Designing a minibinder for a Corynebacterium carrier domain

How can a binder cover exposed hydrophobic side chains when charged groups lie right beside them? Burying hydrocarbon is favorable, but taking water away from a charge is costly. Our site, on a carrier domain-containing protein from Corynebacterium, poses this problem: leucine, isoleucine and valine share a mostly helical surface with acids and arginines.

Target sequence: MELSQRLDLSALKLDDAPSDPTANTEDASTFAQLTHLVERVTGEDTEGLDRETTLDGAGVASLDRIELAVRIEQELGVPIDEDTYRQHSTLGELCAYIEGHEDYKGA

Starting binder, 82 residues: SNEENAATLKEVSAYLDKLRKAVEAGATEDDIDSQEFKNASRDLYVTKREVAGQPDMLAETEKLISRLERYKRILKAQKAAQ

Backbone model:
Amino acid sequence: MELSQRLDLSALKLDDAPSDPTANTEDASTFAQLTHLVERVTGEDTEGLDRETTLDGAGVASLDRIELAVRIEQELGVPIDEDTYRQHSTLGELCAYIEGHEDYKGA
Amino acid sequence: SNEENAATLKEVSAYLDKLRKAVEAGATEDDIDSQEFKNASRDLYVTKREVAGQPDMLAETEKLISRLERYKRILKAQKAAQ
């Protein structure tokens, strides 16, 4: 319990003013959420990728497509199928499709 | 049905045994049939939804998913090492 006790020192809120570890709140953007899922699926760093990057260019192999679709549906609520991938071949296009989807769970 | 789900898991398990042998032989993602892989992957995730209320079959399905994803990662890592 020692590590948990240190973390459960919710009193950490008292003295940890200098930097906020929740600075990763940039995950609010759909693009950041998508690139996070891509990184989880491919195992490759997505830092520096932009909206013009193709799924292939981001390291999304054919083998990754089913897992990525499943994680997008699980995390963001949007069903993805082969037609979706065919019509939205860049990260930006896929991101826009997700953002515009009526079942989207993100911000 | 439970019979159909069990048959699917058996078929995917056989495929994963074949894939394990390929991985052990140093195969890369370029050496395997990607459609066969995607079919197995899809079958597992569909089965996972269908057996969500069946703890034993759900646990078996999740173990096969874990195997498939691990082999995928190894196949990709072996290509990167070329």

The structures and outcomes here are computed rather than measured, so read every effect on binding as a prediction. Mutations are always in the binder, and each variant is built on, and compared with, the best design so far.

Q: Ser34 in helix 2 only grazes the target's Ser62 and Leu63. Lys76 in helix 3 contacts target Thr42, hydrogen-bonds to the Gly59 backbone and forms a salt bridge with Asp64. What does Ser34Asp/Lys76Ser do?

A: It is predicted to destabilize the complex greatly, and no reliable binding arrangement emerges. Serine cannot replace the salt bridge, and the added acid may be unwelcome near an acidic surface.

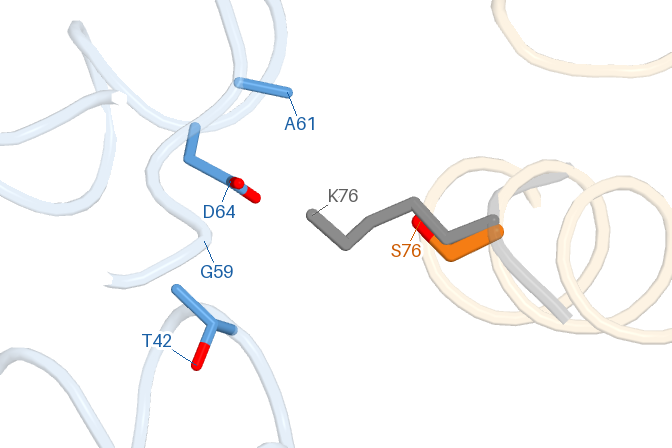
Lys76Ser overlaid on the earlier pose, with the old side chain gray, the new one orange, and target Thr42, Gly59, Ala61 and Asp64 blue. These views use one predicted model apiece and draw its polar contacts as dashes; some don't hold up in repeat predictions, and the text doesn't count them.

Q: Phe37 in helix 2 rests on target Leu63. So does Lys72 in helix 3, which also pairs with target Asp64 and Glu67 and hydrogen-bonds to the Val41 backbone. What about Phe37Met/Lys72Ile?

A: Strong destabilization is predicted, with the binder's placement uncertain. Isoleucine probably leaves the acids without a partner, though losing the aromatic ring may also matter.

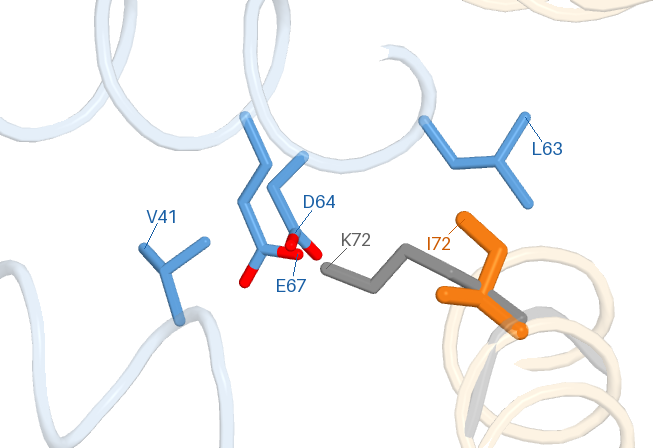
Lys72Ile on the earlier pose, with target Val41, Leu63, Asp64 and Glu67.

Q: Both lysines pair with target Asp64. What happens with Lys72Arg/Lys76Arg, which keeps their charges?

A: The pair is predicted to destabilize the complex severely, leaving no dependable pose. Charge alone seems insufficient: arginine's broad, flat tip may not fit where a compact amino group did, at one position or both.

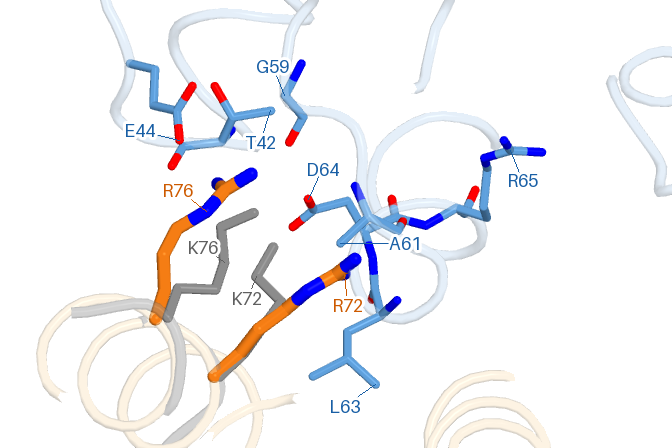
Lys72Arg/Lys76Arg on the earlier pose, with target residues including Gly59, Leu63 and Asp64.

Q: Ser34Tyr/Lys72His changes the serine skimming target Leu63 and the lysine between target Asp64 and Glu67. How does it fare?

A: The modeled complex is far less stable, and its geometry is unresolved. Histidine is shorter than lysine and mostly neutral, so it probably cannot bridge the acids.

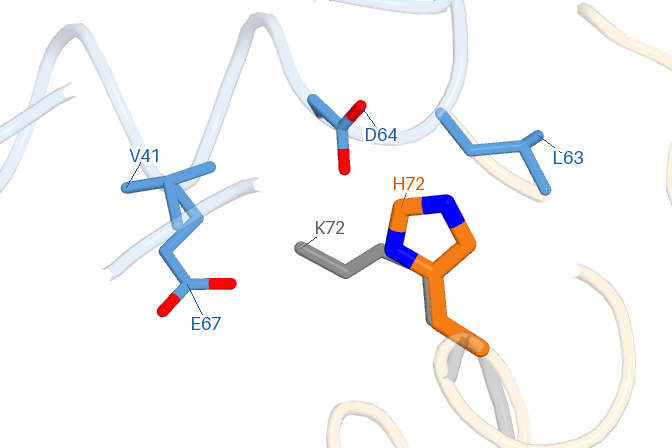
Lys72His on the earlier pose, with target Val41, Leu63, Asp64 and Glu67.

Q: Next to that acid-bridging lysine, binder Arg73 hydrogen-bonds to the backbone of target Arg40 and Val41. What follows from Lys72Ser/Arg73Lys?

A: A large loss of stability is predicted, without a trustworthy pose. Both side chains get shorter, plausibly putting their partners out of reach.

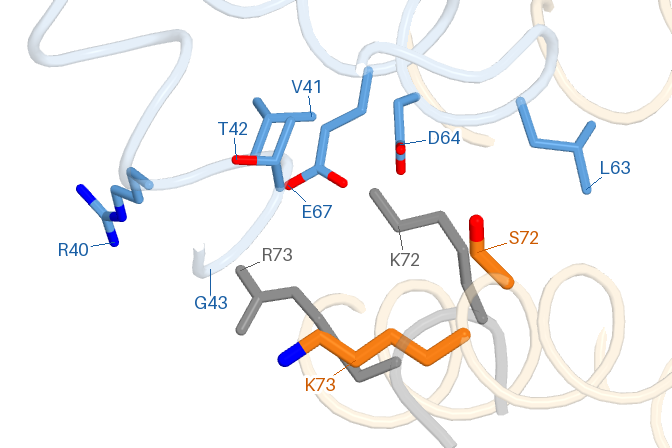
Lys72Ser/Arg73Lys, with target residues including Arg40, Val41, Asp64 and Glu67.

Q: Glu29, in a binder loop, joins Phe37 against target Leu63. What would you expect from Glu29Gln/Phe37Ile?

A: It is predicted to destabilize the complex sharply, and the new contacts are uncertain. Branched isoleucine may cover the leucine less well than a ring, but its effect cannot be separated from the glutamine's.

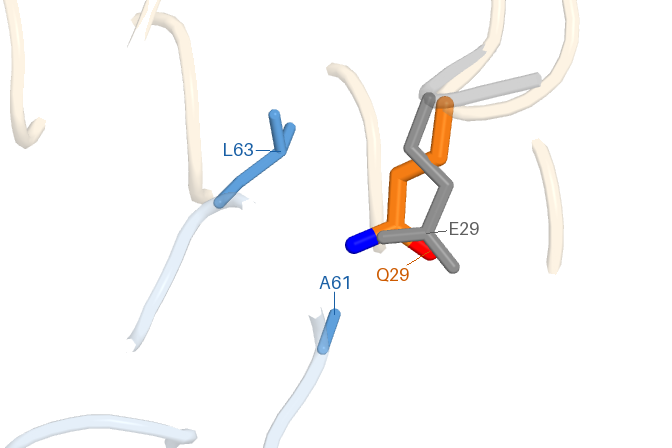
Glu29Gln on the earlier pose, with target Ala61 and Leu63.

Q: Lys38 in helix 2 lies against target Ile66 and pairs with Glu82. What if it changes along with the ring over target Leu63, in Phe37Val/Lys38Arg?

A: Predicted stability falls steeply, and the binder finds no clear seat. Since arginine retains the charge, the smaller valine is a reasonable suspect, though an unproven one.

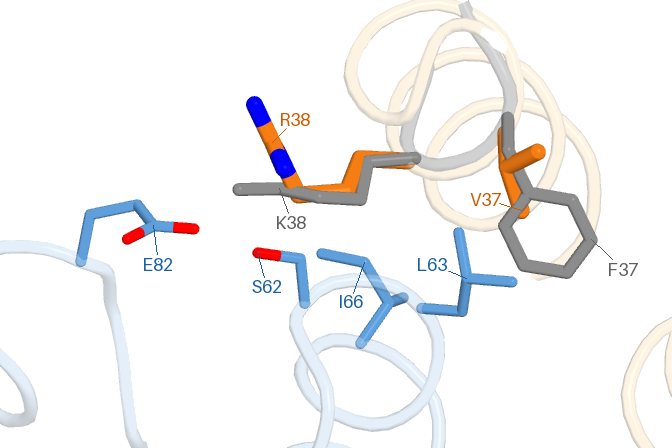
Phe37Val/Lys38Arg on the earlier pose, with target Ser62, Leu63, Ile66 and Glu82.

Q: Arg20 in helix 1 has no lasting contact with the target, while Glu69 in helix 3 lies against target Glu67. What does reversing both charges, Arg20Glu/Glu69Lys, do?

A: This is predicted to stabilize the complex, and both mutations are carried forward. Lys69 forms a salt bridge with target Glu67, despite nearing the positive Arg71, and binder Lys38 gains contact with target Ser62. Glu20 remains off the interface, so turning repulsion into attraction at position 69 is the likely reason, although neither mutation is tested alone.

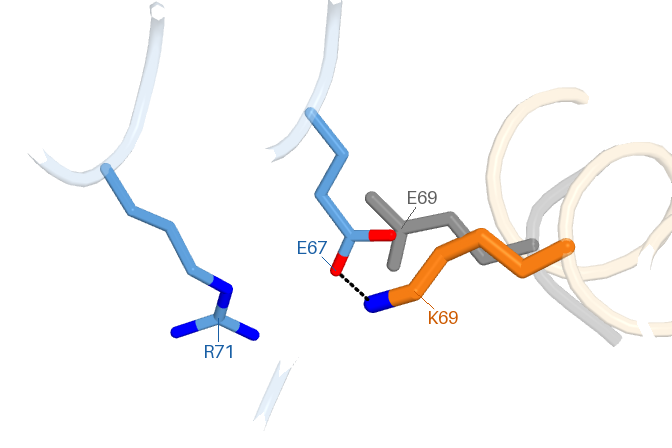
Glu69Lys, with target Glu67 and Arg71.

Q: Phe37Trp/Lys72Tyr enlarges the ring on target Leu63 and puts another in place of the lysine linking target Asp64 and Glu67. What results?

A: The prediction is strong destabilization. The binder shifts, with Trp37 hydrogen-bonding to target Glu67 and Tyr72 to target Asp64. However, Ile32 leaves target Leu63, and the salt bridges from binder positions 38 and 72 disappear. The new neutral contacts apparently do not repay those losses.

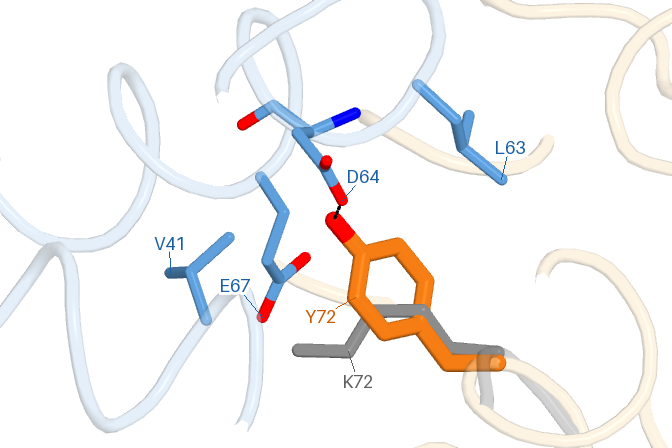
Lys72Tyr, with the old binder laid onto the new pose beside target Val41, Leu63, Asp64 and Glu67.

Q: Lys38 now touches target Ser62, Ile66 and Glu82, while Lys72 still holds target Asp64 and Glu67. What about Lys38Tyr/Lys72Trp?

A: The complex is predicted to be much less stable, with no settled arrangement. Both mutations remove salt bridges, and the bulky rings may also crowd the interface.

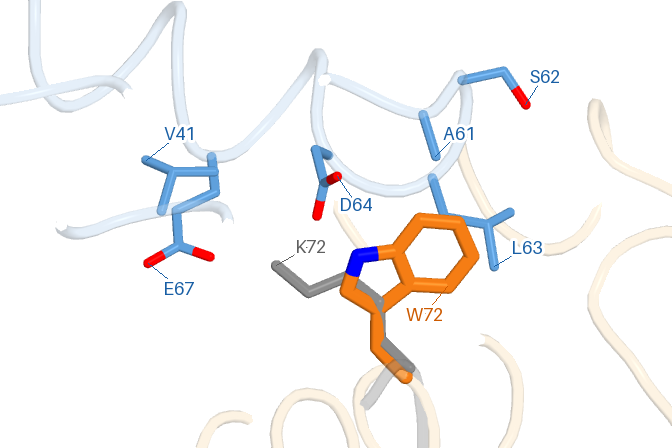
Lys72Trp on the earlier pose, with target residues including Leu63, Asp64 and Glu67.

Q: In helix 3, Leu75 touches target Leu63, and Lys76 meets target Gly59, Ala61 and Asp64. How does Leu75Tyr/Lys76Trp fare?

A: It is predicted to destabilize the complex heavily, leaving the docking uncertain. Adjacent large rings may fit poorly here, and tryptophan offers the aspartate no countercharge.

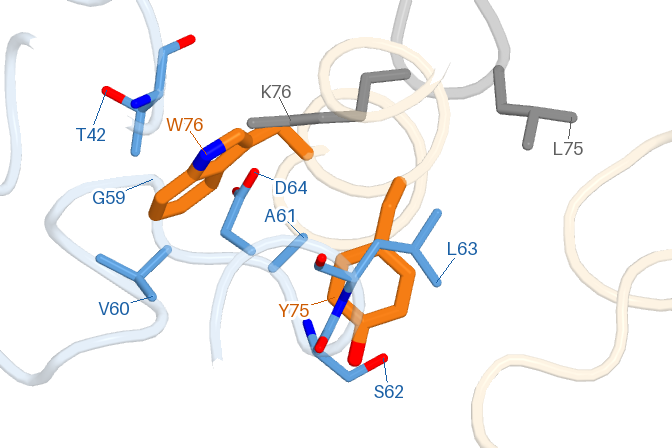
Leu75Tyr/Lys76Trp on the earlier pose, with target residues including Gly59, Ala61, Leu63 and Asp64.

Q: The binder's loop residue Ile32 leans on target Leu63, and Tyr45 in helix 2 on target Val70. What comes of Ile32Leu/Tyr45Ala?

A: A large destabilization is predicted, and no convincing pose appears. Alanine probably uncovers the valine, while leucine's different branching may add to the cost.

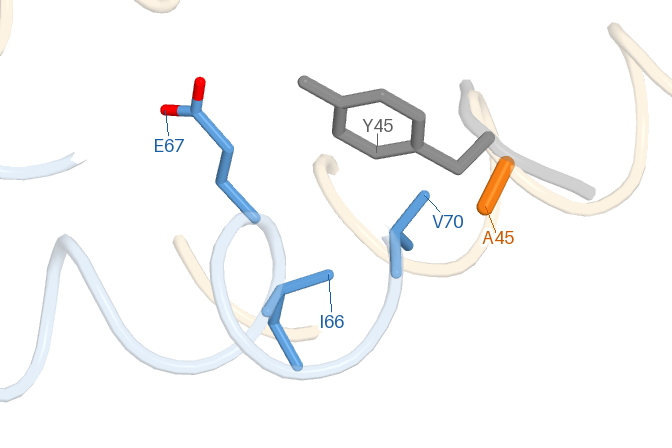
Tyr45Ala on the earlier pose, with target Ile66, Glu67 and Val70.

Q: Ile32His/Lys69Met alters that same contact with target Leu63, plus the lysine paired with target Glu67 near Arg71. Which way does it go?

A: Modeled stability drops a long way. The pose moves, His32 makes no persistent contact, and Lys76 loses its packing against target Ala61 and Asp64. Met69 touches target Glu67 but cannot form a salt bridge. Lost hydrophobic cover and lost charge pairing probably both contribute.

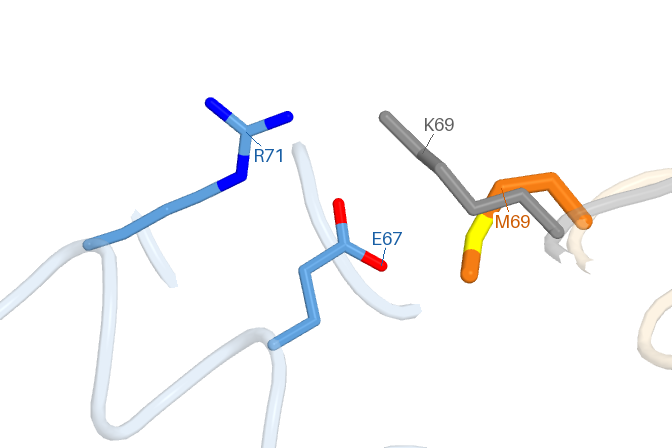
Lys69Met, with target Glu67 and Arg71.

Q: Binder Ser41 in helix 2 touches target Ile66, whereas Asp56 in helix 3 has no regular partner on the target. What does Ser41Val/Asp56Glu do?

A: The pair is predicted to stabilize the complex, and this variant becomes the best design so far. In a shifted pose, the binder's new Val41 sits against target Glu67 and Val70, Phe37 reaches target Ile66, and Tyr45 hydrogen-bonds to target Glu67 and lies along Arg71. Lys38 gives up target Ser62 and Glu82, and Lys69 loses packing against target Glu67 but keeps the salt bridge. Glu56 stays out of contact, so better hydrophobic packing by valine is a plausible cause, though not an isolated one.

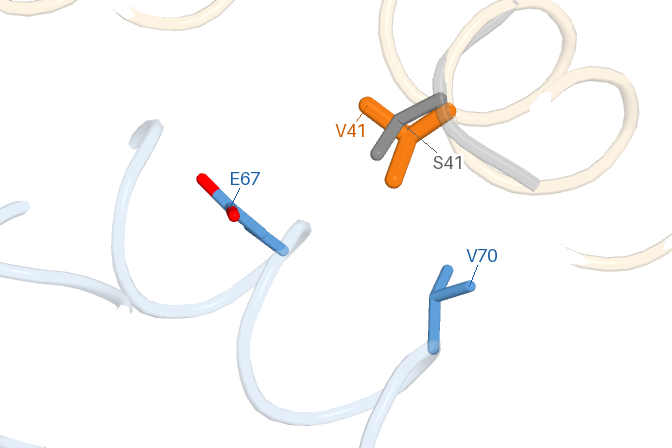
Ser41Val, with the old binder laid onto the new pose beside target Glu67 and Val70.

Q: Val41Asn/Lys72Phe replaces the binder valine on target Glu67 and Val70, and the lysine joining target Asp64 and Glu67. What happens?

A: Severe destabilization is predicted, with no credible placement. A polar amide at a partly hydrophobic contact and a nonpolar ring between acids may both be mismatches.

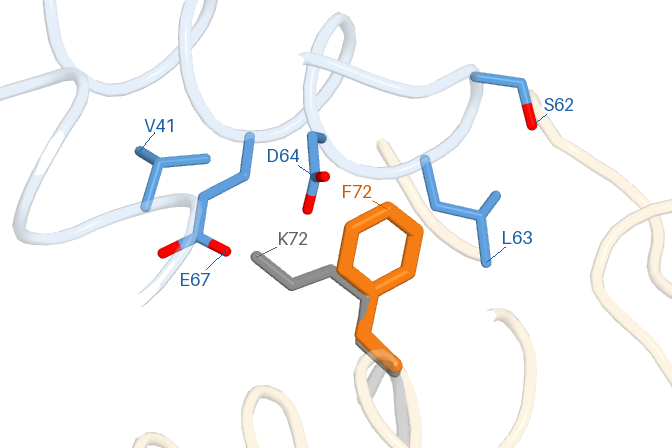
Lys72Phe on the earlier pose, with target residues including Leu63, Asp64 and Glu67.

Q: Binder Val41 covers target Val70, and Tyr45 now hydrogen-bonds to target Glu67 and Arg71. What would Val41Lys/Tyr45Asn do?

A: It is predicted to destabilize the complex greatly, and its contacts cannot be assigned. Lysine may be too long or polar for the valine's place, even near an acid, and asparagine lacks tyrosine's reach.

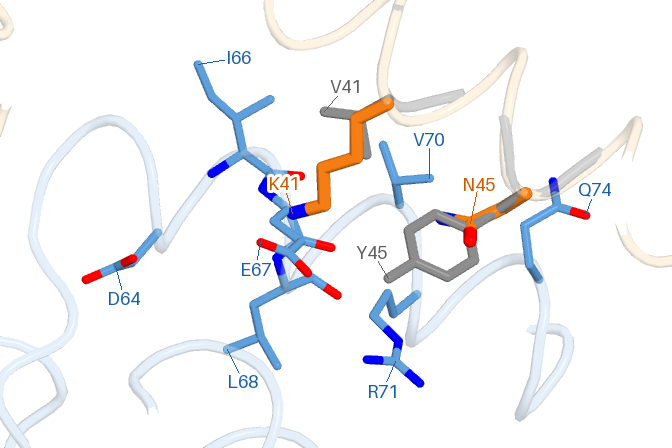
Val41Lys/Tyr45Asn on the earlier pose, with target residues including Glu67, Val70 and Arg71.

The best design overall carries Arg20Glu/Ser41Val/Asp56Glu/Glu69Lys. Its interface is modeled with confidence, and its complex is predicted to be far more stable than the starting one.

Final sequence: SNEENAATLKEVSAYLDKLEKAVEAGATEDDIDSQEFKNAVRDLYVTKREVAGQPEMLAETEKLISRLKRYKRILKAQKAAQ

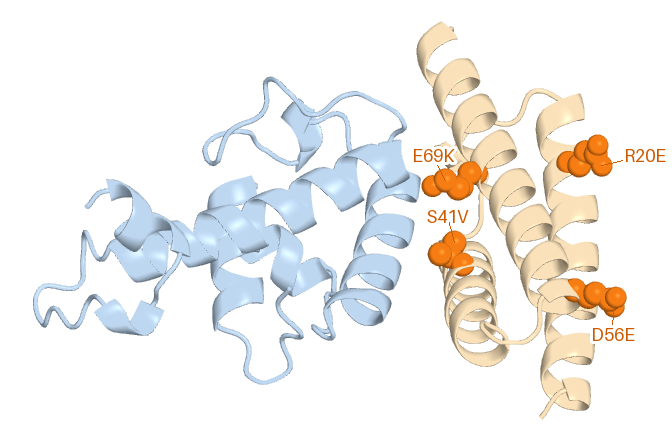
The whole final complex, with the target pale blue, the binder pale orange and the side chains changed from the start as orange spheres.

So what does this target want? The predictions favor hydrophobic cover for its Leu63, Ile66 and Val70. The binder supplies this with Ile32, the ring of Phe37 and a compact valine at position 41, helped by packing from Glu29, Lys38 and Arg42. At binder position 45, tyrosine offers both a ring and hydrogen bonding for target Glu67 and Arg71.

Beside that patch, the predictions favor binder lysines: Lys69 facing target Glu67, Lys76 facing target Asp64, and Lys72 between the two acids, each also hydrogen-bonding to the target's backbone. They argue against an acid at position 69, shrinking Tyr45, reshaping Phe37, or trading Lys72 and Lys76 for small residues, rings or even a pair of arginines. Because the mutations all come in pairs, these preferences are firmer as a pattern than at any single position.